Side-chain replacements in a nanobody against a Saccharibacillus STAS domain protein

The target was a STAS domain-containing protein from Saccharibacillus, and the sequence used may represent one domain of it. The modelled site was a mostly helical surface with a few adjoining loop residues.

Target sequence: MTEKYNVEVDRAKKLFIATVGGFFQMSDAEGFALKFMQEGSTIQASEYTLVVDASGLATVKQDLLDMLEQAFQMYMTLGFKKIYMVESKSAITSIQIRKIAEKTHFSGELVKSLDDVK

Starting nanobody (VHH) sequence: QLQLVESGGGLVQAGGSMRLSCAASRNIADYWMGWHRQAPGKQRELVAKILGDSIDYADSVKGRFTISRDNTKNTVYLQMNSLKVEDTAVYYCAAIVYRSFRPYWGQGTQVTVSS

A model of the two together, with the target as the first chain:
């Protein structure tokens, strides 16, 4: 079974790439948070661009929308140089993401594909 | 529930020093801890962070500010040296609990640097 999340550090390009996909359960969200912080401890966020690739993220369950909101708040708290979010290919999930981005005053740039990350 | 209380702010002359403290209501050894600041009319910005052995600073404060943690007191410090008028801001302590996304914030402490 493919993991529903991964965190990858590209030190040459100074990219911190968090990928999320599939239908998240609470345990997936907790594992992602742990992996994110473990990898984050290996870099100085001020030198890195955060890319959150949500292109494969399925509809977020209603009881997990608060966790998604908290994740957006976390992305803005950690001091990355710049933040990109790749929107989900799911129309419903894309609407969820946009509503949460508005609610949190998300400072990251929403893009349609990884090719748009500069 | 985590509570954070900042203290140590006040008025200081340019070139002076000040130490801010952030007391946490529980053990913070494994937490991401950060100091943010917000100057009038500006967005809140991260100034310094500590997570485990990883320490990072904003470019504008490198070499002047030092973040440290005393886990026996559940307290994070920001030592601010060579203060400049542009360091004037409300300083906030933030924490992110391990395995969680939620940031917790203190109420802030004012730092005013006079020329």
């Amino acid at each position: 079974m493919t993991e529903k999340y991964n965190v990858e550090v590209d030190r040459a390009k100074k990219l911190f790439i968090a990928t999320v996909g599939g239908f998240f359960q609470m345990s997936d969200a907790e594992g992602f948070a742990l992996k994110f912080m473990q990898e984050g401890s290996t870099i100085q966020a001020s030198e890195y661009t955060l890319v959150v690739d949500a292109s494969g993220l399925a509809t977020v369950k209603q009881d997990l929308l608060d966790m998604l909101e908290q994740a957006f708040q976390m992305y803005m708290t950690l001091g990355f140089k710049k933040i990109y979010m790749v929107e989900s290919k799911s129309a419903i999930t894309s609407i969820q993401i946009r509503k949460i981005a508005e609610k949190t005053h998300f400072s990251g740039e929403l893009v349609k594909s990884l090719d748009d990350v500069k | 529930q985590l509570q954070l209380v900042e203290s140590g702010g006040g008025l200081v002359q340019a070139g002076g020093s000040m130490r801010l403290s952030c007391a946490a209501s529980r053990n913070i050894a494994d937490y991401w801890m950060g100091w943010h600041r917000q100057a009038p009319g500006k967005q809140r910005e991260l100034v310094a962070k500590i997570l485990g052995d990883s320490i990072d600073y904003a470019d504008s404060v490198k070499g002047r500010f030092t973040i440290s943690r005393d886990n026996t007191k559940n307290t994070v410090y920001l030592q601010m040296n060579s203060l400049k008028v542009e360091d004037t801001a409300v300083y906030y302590c933030a924490a992110i609990v391990y395995r969680s996304f939620r940031p917790y914030w203190g109420q802030g402490t004012q730092v005013t640097v006079s020329s």

All structures and changes in binding described here were computed, and none was measured in the lab. Residues are numbered sequentially along each chain rather than by an antibody scheme.

At the start, the binder's third complementarity-determining region (CDR3) lay across a largely nonpolar target patch that included Phe32, Met37, Met74 and Leu78. Trp32 of the binder's CDR1 shared this patch, CDR2 ran along the target's more polar stretch from Ser41 to Ser46, and the framework met target Thr77 and Gly79. Each trial was built on the running best and compared with it, and a replacement was carried forward only if it came out ahead.

Trial 1. The replacement p.Ala94Gly, at the base of CDR3, came out behind the starting design in the prediction. Alanine had only grazed target Thr77, and glycine made no lasting contact. Binder Leu46 also lost its packing against target Gly79. Glycine allows more backbone freedom, so it may have loosened the loop's footing.

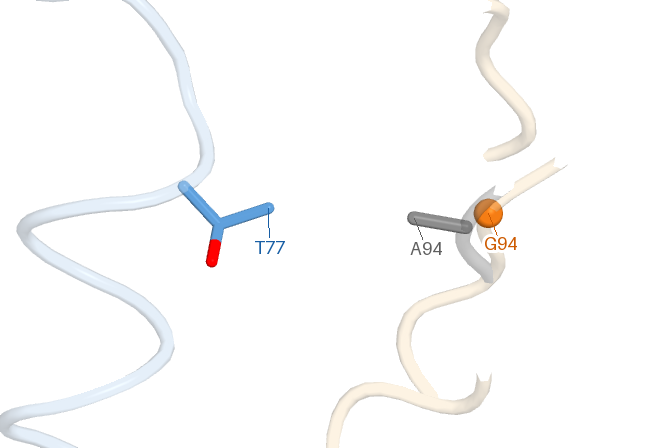
The p.Ala94Gly replacement beside target Thr77, with the old side chain in gray, the new one in orange and the target residue in blue. These views use one predicted model apiece and draw its polar contacts as dashes; the text follows the consensus of the predictions, so the two can differ.

Trial 2. With p.Phe101Asn in CDR3, predicted affinity fell. The phenyl ring had nestled among target Phe32, Ala33, Met67, Gln70, Ala71 and Met74, whereas asparagine reached only Gln70, Ala71 and Met74. Binder Ser54 also stopped packing against target Ser41. A small polar amide was probably a poor filling for this greasy pocket.

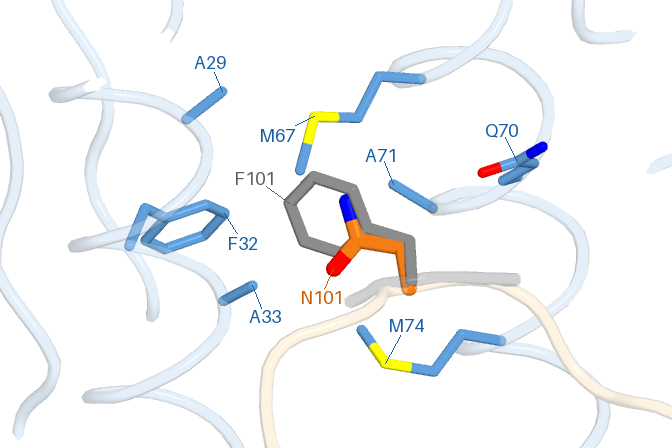
The p.Phe101Asn replacement among target Phe32, Ala33, Met67, Gln70, Ala71 and Met74.

Trial 3. The CDR3 replacement p.Arg99Phe was predicted to be harmless but brought no gain. Arginine had brushed target Glu30, Ala33 and Leu34, and phenylalanine brushed just Glu30 and Ala33. The ring apparently found little surface to bury.

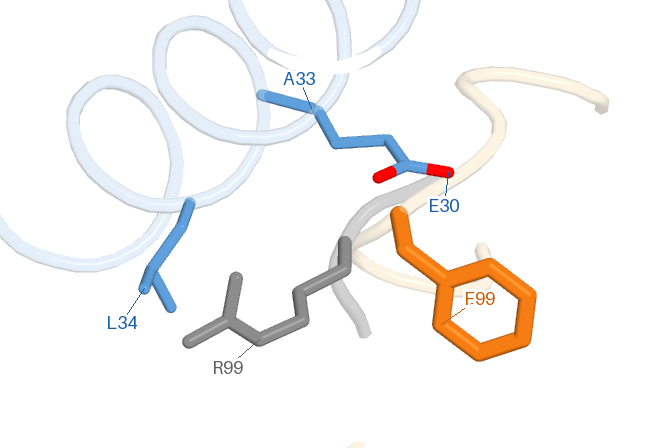
The p.Arg99Phe replacement near target Glu30, Ala33 and Leu34.

Trial 4. In CDR2, p.Ser54Gln left predicted affinity about level. Serine had rested against target Ser41 and hydrogen-bonded to its backbone. The longer glutamine gave up that bond but lay against both Ser41 and Ile43 of the target, so the added packing may have offset the loss.

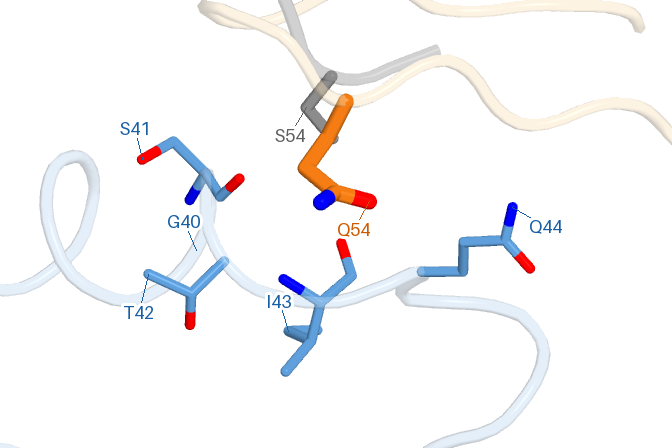
The p.Ser54Gln replacement with the target stretch from Gly40 to Gln44.

Trial 5. The p.Arg99His variant came out about even with the running best in the prediction. Like phenylalanine, histidine skimmed target Glu30 and Ala33 and lacked arginine's faint contact with Leu34. Arginine's positive charge therefore seemed to contribute little, despite the nearby glutamate.

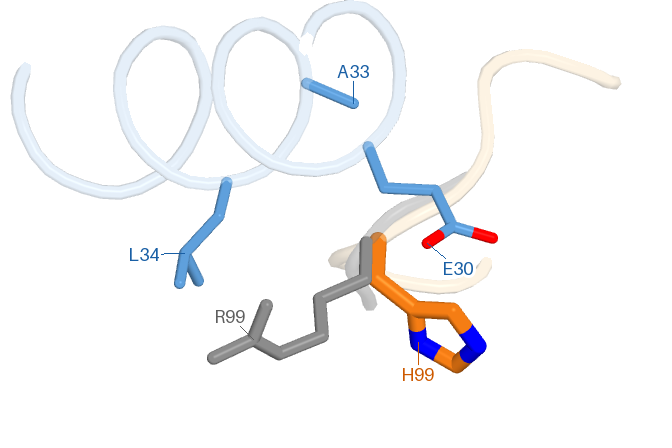
The p.Arg99His replacement near target Glu30, Ala33 and Leu34.

Trial 6. With p.Pro103Val in CDR3, predicted affinity rose, and this variant became the running best. Proline had leaned on target Gln73, while valine settled against Met74 and Thr77. Binder Tyr98 lost its packing with target Leu34. Valine branches at its beta carbon, close to the backbone, and that compact shape plausibly fitted the helix surface better.

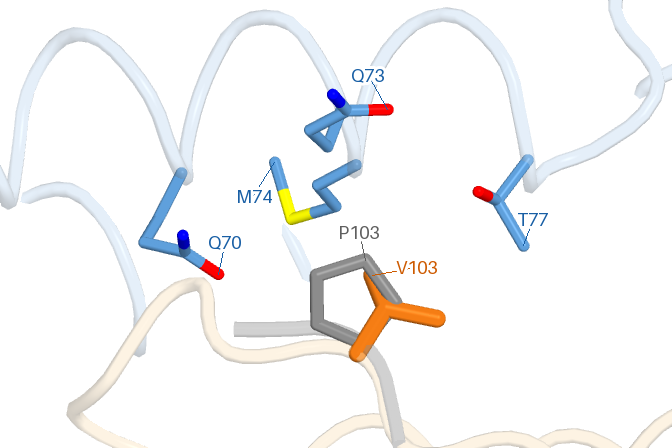
The p.Pro103Val replacement with target Gln70, Gln73, Met74 and Thr77.

Trial 7. At the same position, p.Val103Leu was predicted to be harmful, so valine stayed. Leucine kept the contact with target Thr77 but exchanged Met74 for Gln73, and binder Tyr98 returned to target Leu34. Both side chains are hydrophobic, which suggested that leucine's extra length or different branching was the problem.

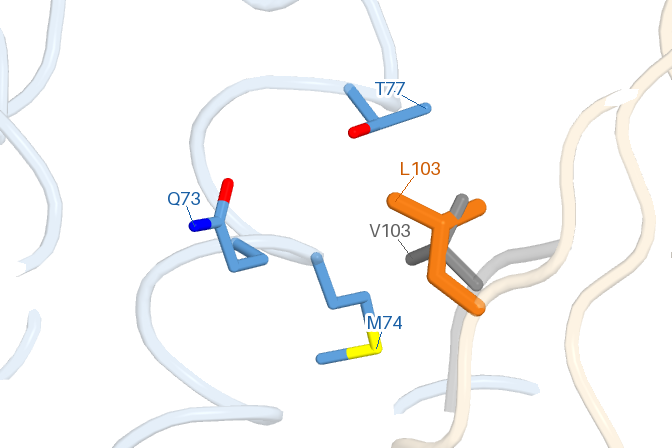
The p.Val103Leu replacement with target Gln73, Met74 and Thr77.

Trial 8. The p.Phe101Glu variant came out behind in the prediction. Glutamate retained the ring's contacts with target Ala33, Ala71 and Met74 but lost Phe32, Met67 and Gln70, and binder Ile96 came away from target Met37. Burying a charge among nonpolar groups is costly. Together with the asparagine result, this pointed to a pocket that preferred a large hydrophobic occupant.

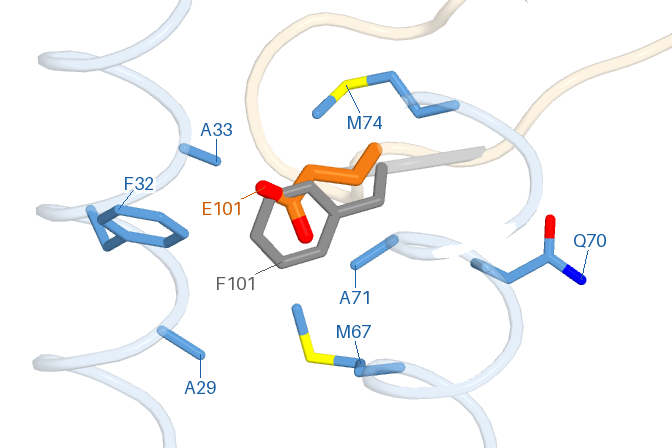
The p.Phe101Glu replacement among target Phe32, Ala33, Met67, Gln70, Ala71 and Met74.

Trial 9. Predicted affinity hardly moved with p.Lys49Phe in CDR2. Lysine had made glancing contact with target Gly40 and Ile43, and phenylalanine did so only with Ile43, while binder Tyr98 regained target Leu34. Neither side chain at position 49 was closely engaged in this setting, which may explain the tolerance.

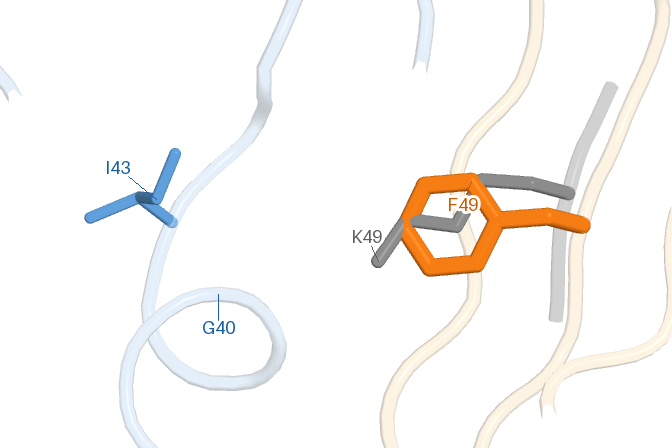
The p.Lys49Phe replacement near target Gly40 and Ile43.

Trial 10. The CDR3 replacement p.Ser100Glu was predicted to be neutral. A light touch on target Ala33 gave way to an equally light one on Met67. Binder Tyr98 gained packing against target Met74, and the backbone of binder Val103 formed a hydrogen bond to target Gln70. Meanwhile binder Ile96 lost target Met37, and binder Phe101 lost target Gln70. These shifts may have cancelled out.

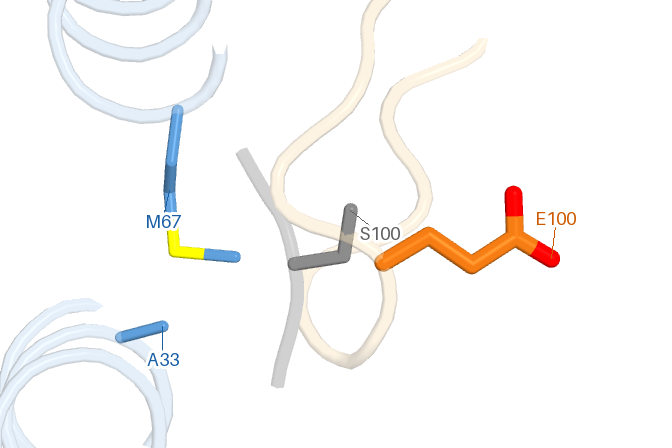
The p.Ser100Glu replacement near target Ala33 and Met67.

Trial 11. With p.Arg99Trp, predicted affinity fell. In the running best, arginine now packed against target Leu34, whereas tryptophan merely grazed Glu30, Ala33 and Met67. Binder His36 and Tyr98 gained packing with target Thr77 and Leu34, respectively, but binder Asp56 lost its hydrogen bond to target Ser46 and binder Ile96 left target Met37. The bulky indole may have disturbed the wider fit, although the smaller rings tolerated here had been tested before valine entered position 103.

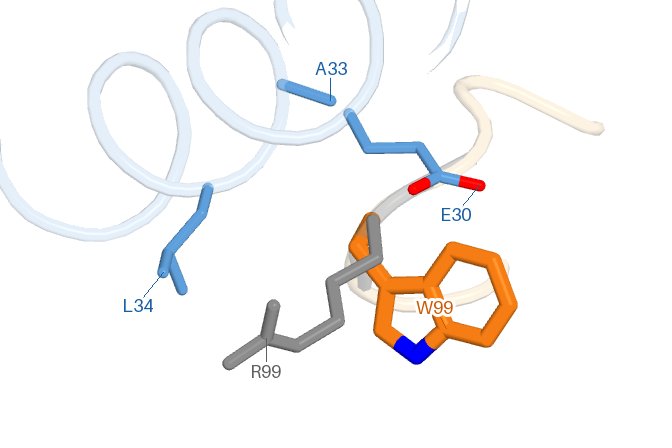
The p.Arg99Trp replacement near target Glu30, Ala33 and Leu34.

Trial 12. The CDR3 replacement p.Ile96Trp came out ahead in the prediction and joined Val103 in the running best. Isoleucine had contacted target Met37, Met74, Thr77 and Leu78. Tryptophan kept all but Met74 and added a hydrogen bond to Thr77. An indole offers a broad nonpolar face and an NH donor, a pairing that probably suited a hydrophobic patch containing a threonine. The surroundings adjusted too: binder His36 packed against target Thr77, binder Lys49 bonded to the backbone of target Leu78, and binder Trp32 traded target Thr77 for Ser41. Binder Leu51 and Val103 lost their packing with target Ser41 and Thr77, respectively. The gain thus could not be assigned to any one contact.

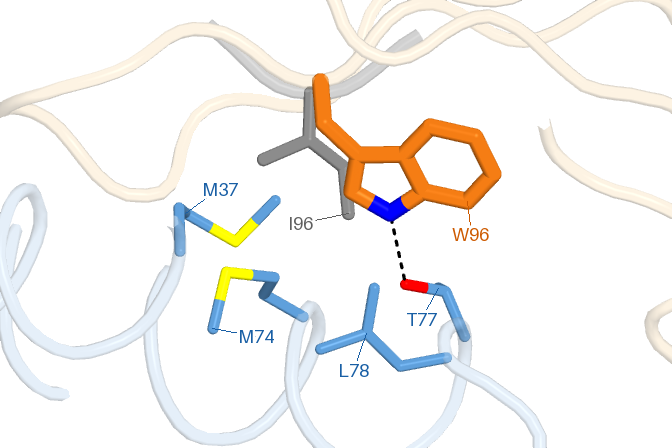
The p.Ile96Trp replacement with target Met37, Met74, Thr77 and Leu78.

Trial 13. The p.Ser100Leu variant was predicted to bind about as well as the running best. Serine had skimmed target Ala33 and Met67, and leucine skimmed Met67 and Gln70. Binder Trp96 exchanged target Met37 for Met74, and binder Lys49 lost its bond to target Leu78. With both glutamate and leucine tolerated, position 100 appeared to be peripheral.

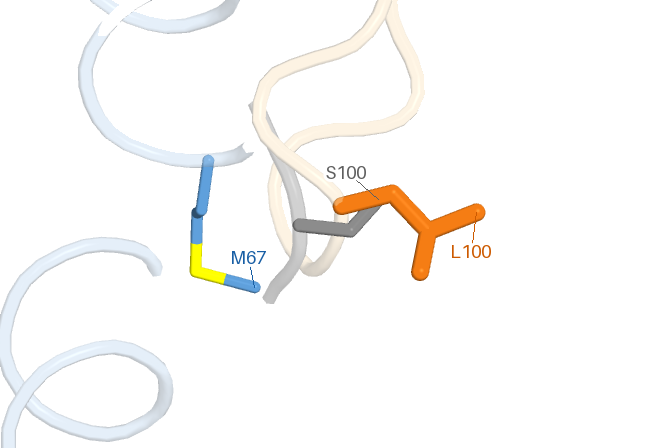
The p.Ser100Leu replacement beside target Met67.

Trial 14. With p.Arg102Pro in CDR3, predicted affinity fell sharply. Arginine had made only slight contact with target Gln70, yet the proline variant could not be placed reliably on the target, leaving no new contacts to interpret. Proline restricts backbone angles and removes an amide hydrogen, so it may have distorted the loop between binder Phe101 and Val103.

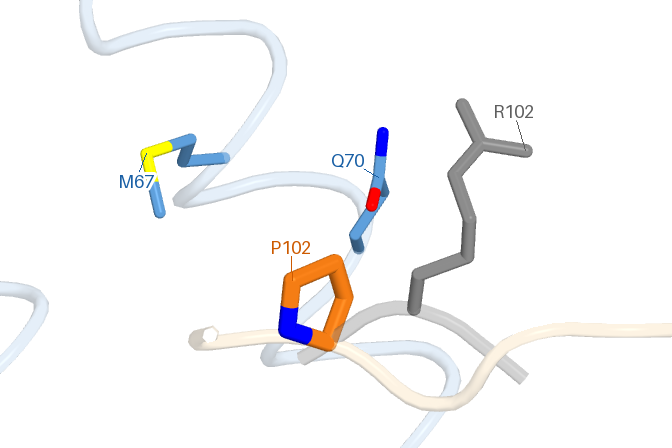
The p.Arg102Pro replacement with target Met67 and Gln70.

Trial 15. The replacement p.Val103Thr was predicted to be harmless, with no advantage over valine. Valine had packed against target Met74, while threonine touched Met74 and Thr77 only lightly. Threonine is more polar but almost the same shape, so a small beta-branched side chain seemed to matter more than close contact with the methionine.

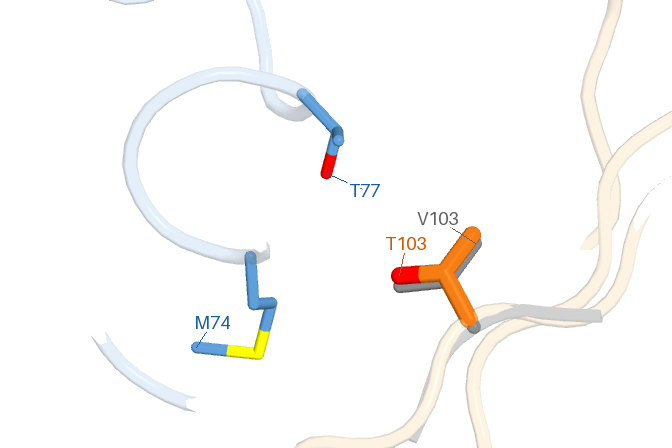
The p.Val103Thr replacement beside target Met74 and Thr77.

Trial 16. Tried again with binder Trp96 present, p.Val103Leu came out far behind in the prediction. Leucine rested on target Thr77 instead of Met74. Binder Trp96 picked up target Met74, and binder Leu51 replaced binder Trp32 against target Ser41. Binder Leu46 lost target Gly79, and binder Lys49 lost its bond to target Leu78. The penalty was larger than in trial 7, perhaps because tryptophan left less room for a longer side chain nearby.

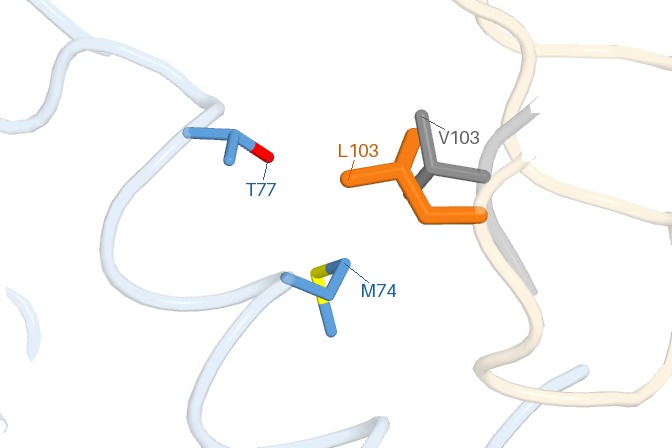
The p.Val103Leu replacement beside target Met74 and Thr77.

Trial 17. In CDR2, p.Asp56Asn was predicted to be helpful and was carried forward with Trp96 and Val103. Aspartate had packed against target Gln44 and hydrogen-bonded to Ser46 and the backbone of Ala45. Asparagine kept the Gln44 and Ala45 contacts and exchanged the Ser46 bond for one to the backbone of target Ile43. An amide can donate as well as accept hydrogen bonds and is easier to strip of water than a carboxylate, which probably made it a better partner for this stretch of backbone.

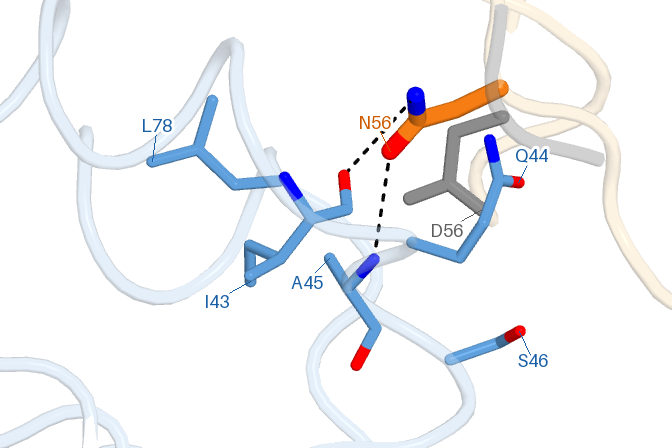
The p.Asp56Asn replacement with target Ile43, Gln44, Ala45, Ser46 and Leu78.

Trial 18. The neighbouring replacement p.Ile55Thr lowered predicted affinity. Both residues hydrogen-bonded to target Gln44 through their own backbone, and the only contact change was new packing of binder Trp32 against target Gly40. The contacts did not explain the decline.

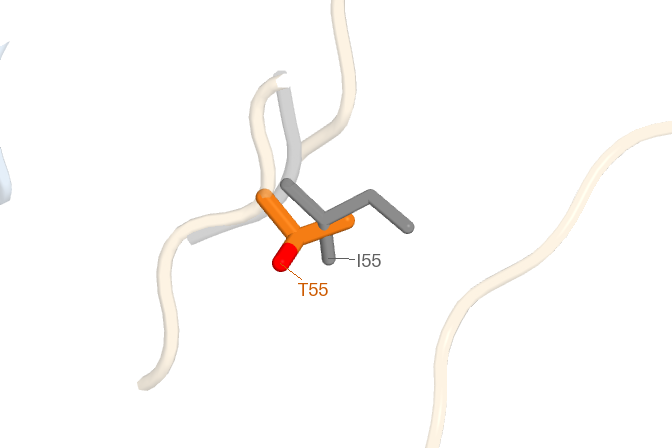
The p.Ile55Thr replacement, with no target residue close enough to be drawn.

Trial 19. In CDR1, p.Met33Ala came out about level in the prediction, and the running best stood. Neither methionine nor alanine held a lasting contact with the target, consistent with a side chain outside the interface.

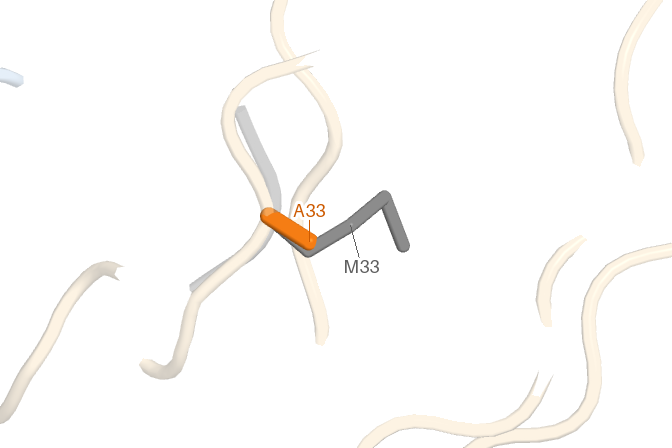
The p.Met33Ala replacement, with no target residue near enough to appear.

The best design overall carried p.Asp56Asn/p.Ile96Trp/p.Pro103Val. It came out far ahead of the start in the prediction, and its interface was modelled with confidence.

Final sequence: QLQLVESGGGLVQAGGSMRLSCAASRNIADYWMGWHRQAPGKQRELVAKILGDSINYADSVKGRFTISRDNTKNTVYLQMNSLKVEDTAVYYCAAWVYRSFRVYWGQGTQVTVSS

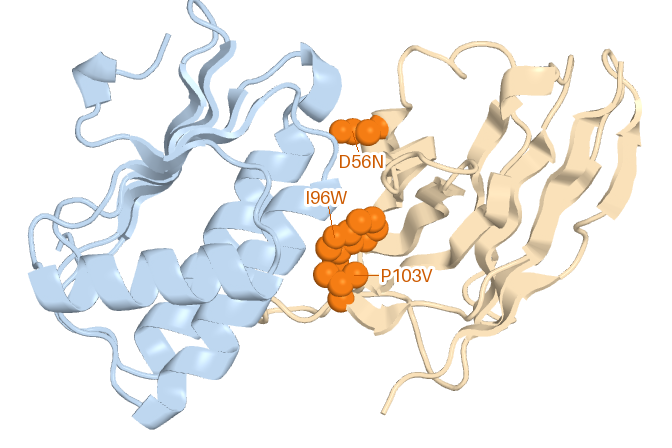
The whole final complex, with the target in pale blue, the binder in pale orange and the side chains that differ from the start as orange spheres.

Against this target, the predictions favored a binder whose CDR3 matched the nonpolar helical surface in shape as well as chemistry. That meant a large hydrophobic ring at position 101 for the pocket around target Phe32, Met67 and Met74, and tryptophan at 96 to cover target Met37 and Leu78 while bonding to Thr77. Position 103, beside target Met74, did best with a small beta-branched residue, either valine or threonine. At the polar edge, the preference was for a neutral amide at 56 to pair with the backbone of target Ile43 and Ala45. Binder Trp32, His36, Leu46 and Trp105 supplied further contacts but were never varied.

The predictions disfavored asparagine or glutamate at binder position 101, tryptophan at 99 and, most strongly, proline at 102 or leucine at 103 alongside Trp96. They also favored keeping binder Ala94 and Ile55, even though those side chains made little or no contact with the target. Positions 33, 49, 54 and 100 tolerated the replacements tried, as 99 did the smaller rings, but adding hydrophobic bulk at loosely engaged positions brought no predicted gain.